Single substitutions in a minibinder against a Nudix hydrolase domain-containing protein

The target was a Nudix hydrolase domain-containing protein, or possibly one domain of it: MRISIVNEQDEIIGHEDRNDRNLDAIYHVSSLWITNGKGEILLARRALDKSHDPGKWGLAVAGTIEEGETYESNILKEAKEELGLKNIHPRLGTKTRSNGKWNYFTQEFLLTLPDGFNDFKIAGQEVAEVKWFEVGELKKMIKENPDMFLNGVKRRMENYDFKS

The starting design was an 84-residue minibinder: MSFMEKFYEAKNKSKNIDEFIEALFYLLGDAMDEMGSENGDLEAIEAKFNEVYYLYSKGEISDEEALALLLEYAEEFEEVLKRQ

Folding the sequences together gives this model.
């Protein structure tokens, strides 16, 4: 499976085998921020047998863009594969740039689901569970047990300002 | 143009319900972006639009039922926009 490599303007300049990734290349990824009308946040817990970050809470959906995909087609594919979530029309969110061990653009998508929505079919090899978190409780949990959450969740919560 | 004026323009220009819904969701996104921050009142109504799309796309509600709900929620959305 080949993944897309981009320049600093997020323009595709090539592709690499997923197993041959290099630290000098720039990739691009999609993510899905899922909330409901009460401002609760859907998070996905990594499977407990994963070699990296087992059992930690991450963003509901994320994916690395593969050859022939757009940000939009990738996030729809990943939502279906990871959560069994189909028949959705996410809106475009913010694009950000990350530089570290890996270099990549992230295009966030936003989806607000109805209260009580639970029509998920999780991929048990990838995801142990999904859960709706109330904002205040989630912020408290992150403060008290930050190691239970991936950095993407912690950073996104710093920028989440739900007003009702 | 008000949100409801844009709604009717999109409806009139669209060849079918699928094209209209696609246009409507872009109008919703544009309106949400113009607010500059996450807005709980608008997001609550956006959730209703997403529920209609979900049910319509699954074939669980008819074209006529979907259009009626989208109109109702669009009117609600415009009222919330006016309060901002």

The site centred on the target's strand residues R91 and T112, flanked by loops carrying N87 to H89 and P114 to D119. The binder laid its second and third helices over this surface, while the loop between them reached the target's C-terminal stretch, from R156 to K163. All structures and effects on binding were computed rather than measured. Each trial made one substitution in the parent sequence, meaning the best binder so far.

The first trial changed G to E at position 40, a loop residue whose backbone hydrogen-bonded to that of target K163. Introduced into the binder, it severely compromised the predicted affinity. No reliable pose emerged, but the loop may have needed a backbone conformation that glycine adopts more easily.

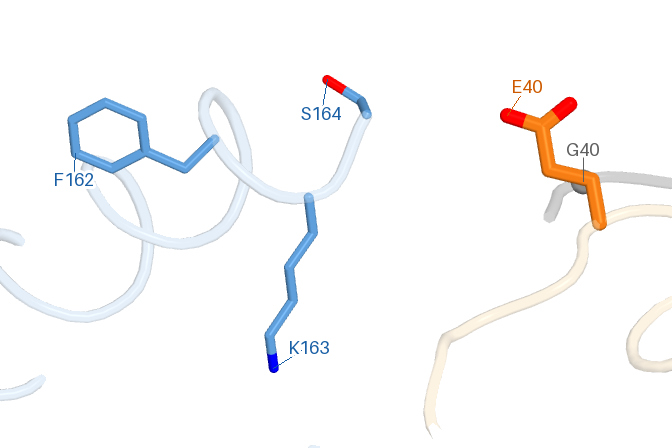
G to E at position 40, with the old residue in gray, the new one in orange and target F162, K163 and S164 in blue. Dashes in these pictures mark polar contacts in a single prediction; the text goes by what most predictions agree on, which may be fewer bonds.

Next came Y to A at position 53, in the third helix, where the ring lay against target N87, I88 and H89. The mutant was expected to bind far less avidly than the parent sequence. Alanine only grazed H89, binder E22 lost its hydrogen bond to that histidine, and binder Y54 came away from N87. A methyl group was probably too little to support this target loop.

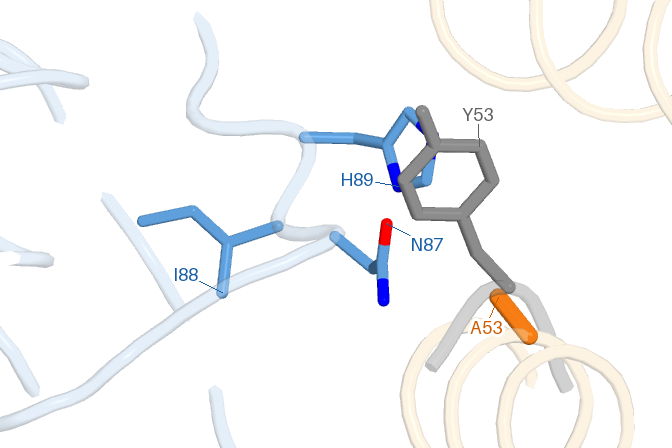
Y to A at position 53, beside target N87, I88 and H89.

N to A at position 50 replaced a third-helix amide that hydrogen-bonded to the backbone of target T112. The variant bound far worse in the prediction, and could not be placed with confidence. Alanine has no side-chain donor or acceptor, so it may have left that backbone group unpaired.

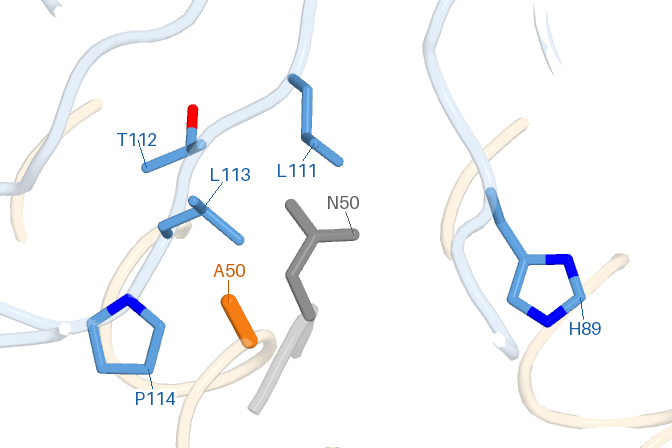
N to A at position 50, with target H89 and L111 to P114.

Y to V at position 53 returned to the ring covering target N87 to H89. Predicted affinity was roughly conserved, and the parent sequence was kept. Valine just brushed N87 and H89, and binder E22 and Y54 lost the same contacts as with alanine. The contacts therefore hardly explained the difference, though valine's extra nonpolar bulk may have sufficed without a ring.

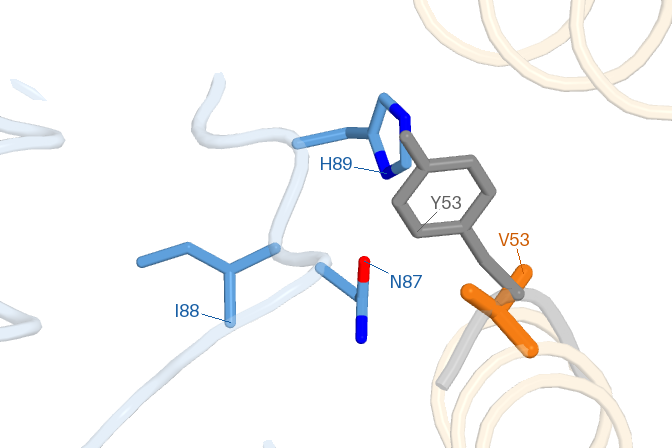
Y to V at position 53, beside target N87, I88 and H89.

F to Y at position 25 added a hydroxyl to a second-helix ring resting on target H89. This mutant was predicted to bind much less avidly, and gave no dependable pose. Perhaps the hydroxyl found neither room nor a hydrogen-bond partner.

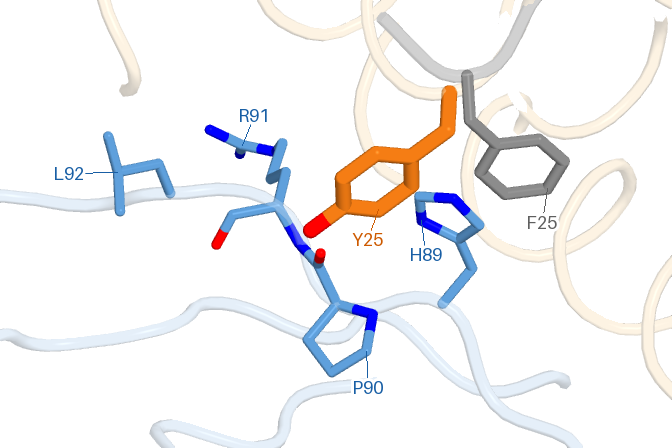
F to Y at position 25, overlaid on the parent pose near target H89 to L92.

N to I at position 39 altered a loop residue in glancing contact with target K163. The variant was modelled as binding far worse. Isoleucine lightly touched target R91 instead, binder E38 lost target R156 and Y160, and binder G40 lost its backbone bond to K163. The branched, hydrophobic side chain seems to have displaced the loop, at its neighbours' expense.

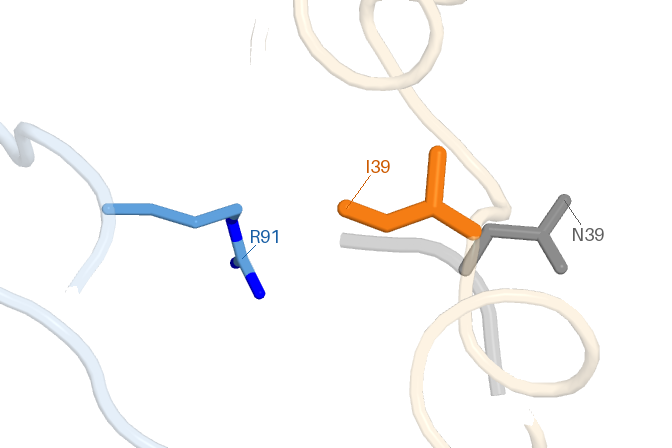
N to I at position 39 near target R91, with the old binder overlaid on the new pose.

A to Y at position 47 exchanged a third-helix methyl group that sat against target T112. The substitution sharply reduced the computed affinity. There was no trustworthy complex to inspect, but a ring would probably not fit where the helix approached the strand so closely.

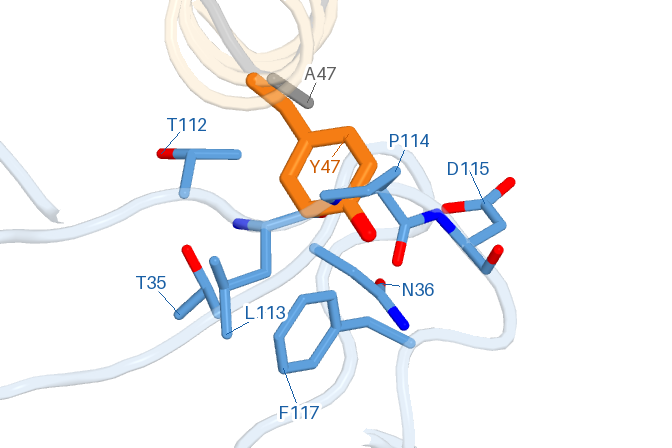
A to Y at position 47, overlaid on the parent pose near target T35, N36, T112 to D115 and F117.

E to R at position 38 reversed the charge of a loop residue that formed a salt bridge with target R156, leaned on Y160 and hydrogen-bonded to the D161 backbone. The mutant was expected to bind less avidly. Arginine lay against target Y160 and F162 but made neither polar contact. That packing apparently did not repay the loss of an acid opposite R156.

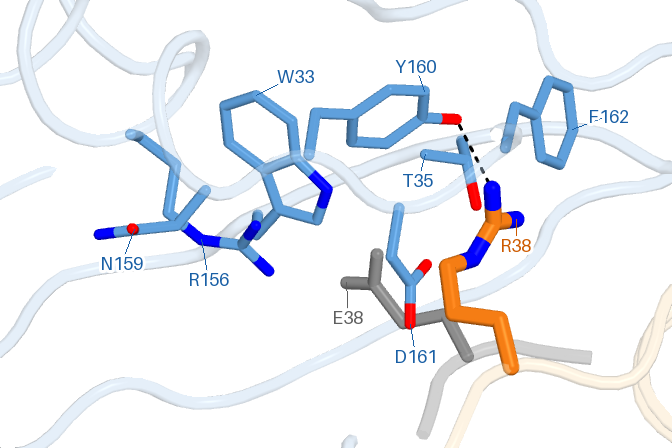
E to R at position 38, with target residues including R156, Y160, D161 and F162.

E to S at position 46 shortened a third-helix side chain that lay along target R91, paired with its charge and hydrogen-bonded to T112. Predicted binding was far worse, and the pose was uncertain. Serine, short and neutral, presumably could not link the two strand residues.

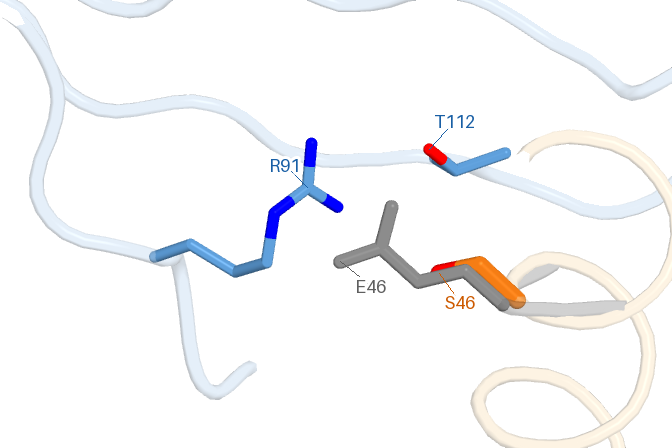
E to S at position 46, with target R91 and T112.

S to D at position 57 changed a small third-helix residue resting against target N87. In the binder, it gave a badly compromised affinity by computation. No convincing pose was found, though a larger, charged group may have been costly to desolvate against that neutral amide.

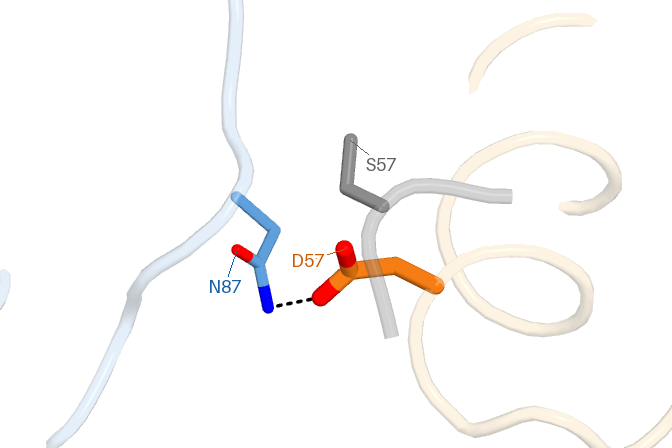
S to D at position 57, beside target N87.

F to R at position 25 revisited the ring on target H89. The mutant was predicted to bind far less avidly, with no settled placement. Together with the tyrosine result, this suggested that the spot preferred a wholly nonpolar side chain.

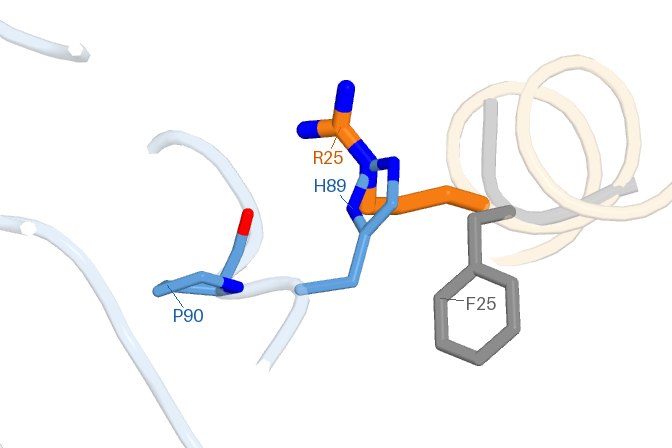
F to R at position 25, overlaid on the parent pose near target H89 and P90.

M to F at position 32 replaced a second-helix side chain lying against target R91. The variant bound better in the prediction and became the parent sequence. Phenylalanine kept the same partner, so the gain probably lay in the quality of the contact. A flat ring gives arginine a broader, stiffer surface and can allow a cation–π interaction.

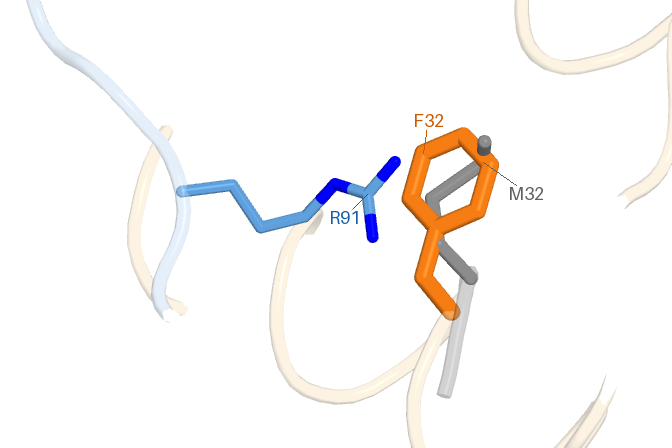
M to F at position 32, beside target R91.

With F32 in place, E to G at position 22 removed a second-helix side chain that touched and hydrogen-bonded to target H89. The predicted affinity fell. Glycine scarcely reached H89, and binder Y54 and K58 both lost their packing against target N87. The glutamate may have helped seat that loop, and glycine may also have loosened the helix.

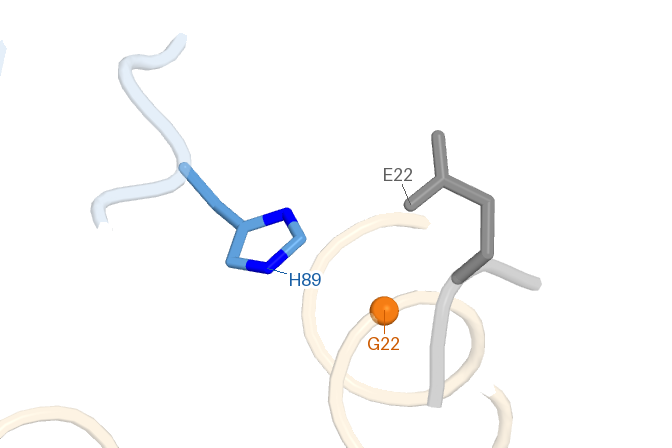
E to G at position 22, beside target H89.

N to E at position 50 again replaced the amide bonded to the backbone of target T112. This mutant was expected to bind much less avidly than the parent sequence, and its pose was unresolved. Like alanine, glutamate lacks a side-chain donor, which suggested that asparagine's amide and its particular reach mattered.

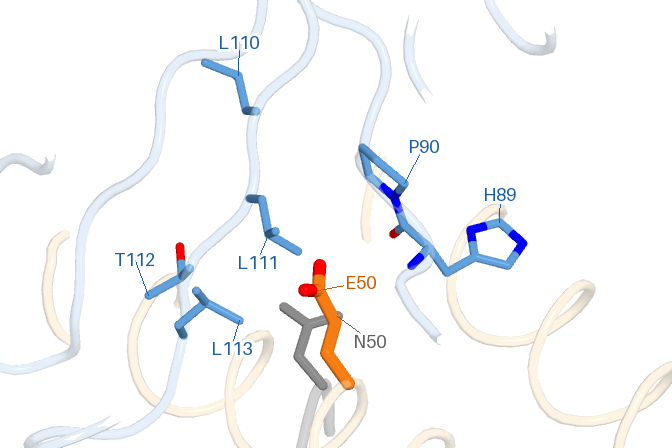
N to E at position 50, overlaid on the parent pose near target H89, P90 and L110 to L113.

A to P at position 44 changed a residue early in the third helix that only skimmed target G37. The variant was modelled as binding better, and P44 joined F32 in the parent sequence. Proline packed against G37, the backbone of binder S37 gained a hydrogen bond to target R91, and binder E43 settled against target F162. Proline is often tolerated in a helix's first turn, and here it may have filled a gap while steadying the preceding loop.

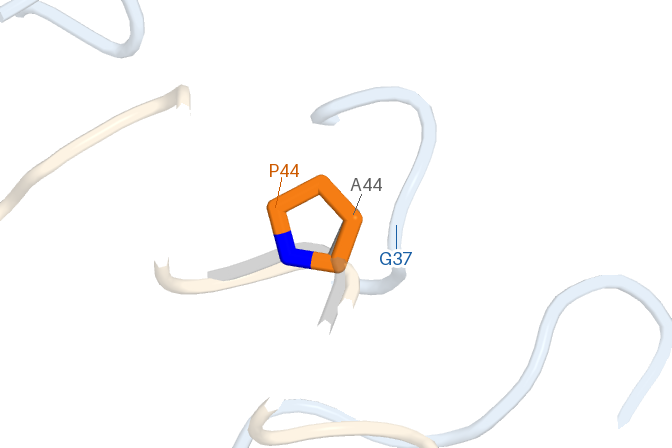
A to P at position 44, beside target G37.

E to K at position 60 reversed a charge in a binder loop with no persistent target contact. The substitution lowered the computed affinity. Lysine made no lasting contact either, so the interface contacts offered no explanation.

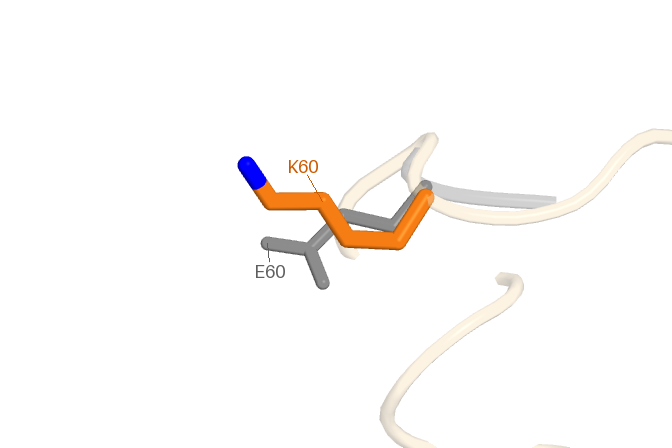
E to K at position 60, with no target residue near enough to be drawn.

A to S at position 47 added a hydroxyl to the methyl group against target T112. The mutant was predicted to bind far less avidly, and yielded no credible pose. Since both serine and tyrosine fared so poorly, this position probably needed to be nonpolar as well as small.

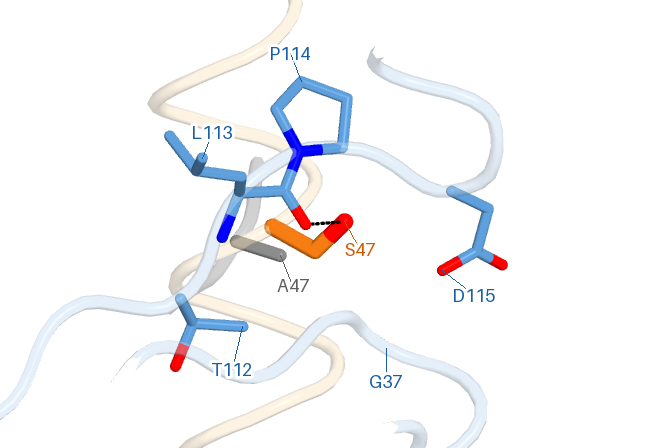
A to S at position 47, with target G37 and T112 to D115.

The best design carried M to F at position 32 and A to P at position 44. Its interface was confidently modelled, and it was predicted to bind far better than the start: MSFMEKFYEAKNKSKNIDEFIEALFYLLGDAFDEMGSENGDLEPIEAKFNEVYYLYSKGEISDEEALALLLEYAEEFEEVLKRQ

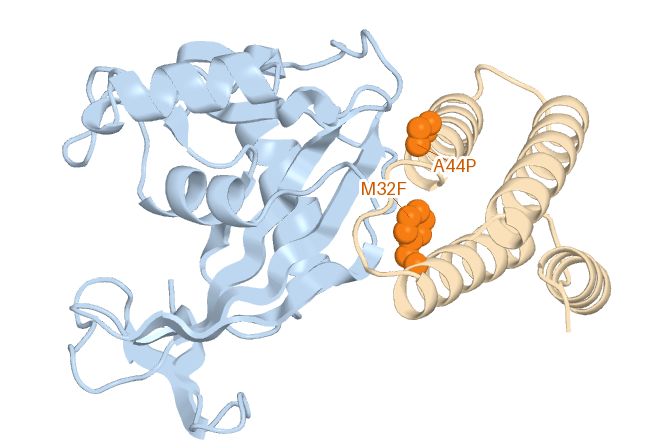
The final complex, with the target in pale blue, the binder in pale orange and the substituted F32 and P44 as orange spheres.

Overall, the predictions favored a binder that surrounded target R91 with an aromatic ring at position 32 and glutamates at 43 and 46, and met target T112 with that same E46, a small nonpolar alanine at 47 and an asparagine at 50. They favored proline at 44 against target G37, glutamate at 22 and phenylalanine at 25 against H89, glutamate at 38 opposite R156, and serine over aspartate at 57 beside N87. Position 53 seemed to need some bulk, with valine serving about as well as tyrosine. Binder E51, Y54 and K58 covered the target's P114 to D119 loop but, like E43, were never varied.

The predictions disfavored hydroxyls at binder positions 25 and 47, positive charges at 25, 38 and 60, and trimming the polar side chains at 22, 46 and 50. They also favored leaving binder N39 and G40 alone, probably for the shape of the loop, since neither was among the final design's main contacts.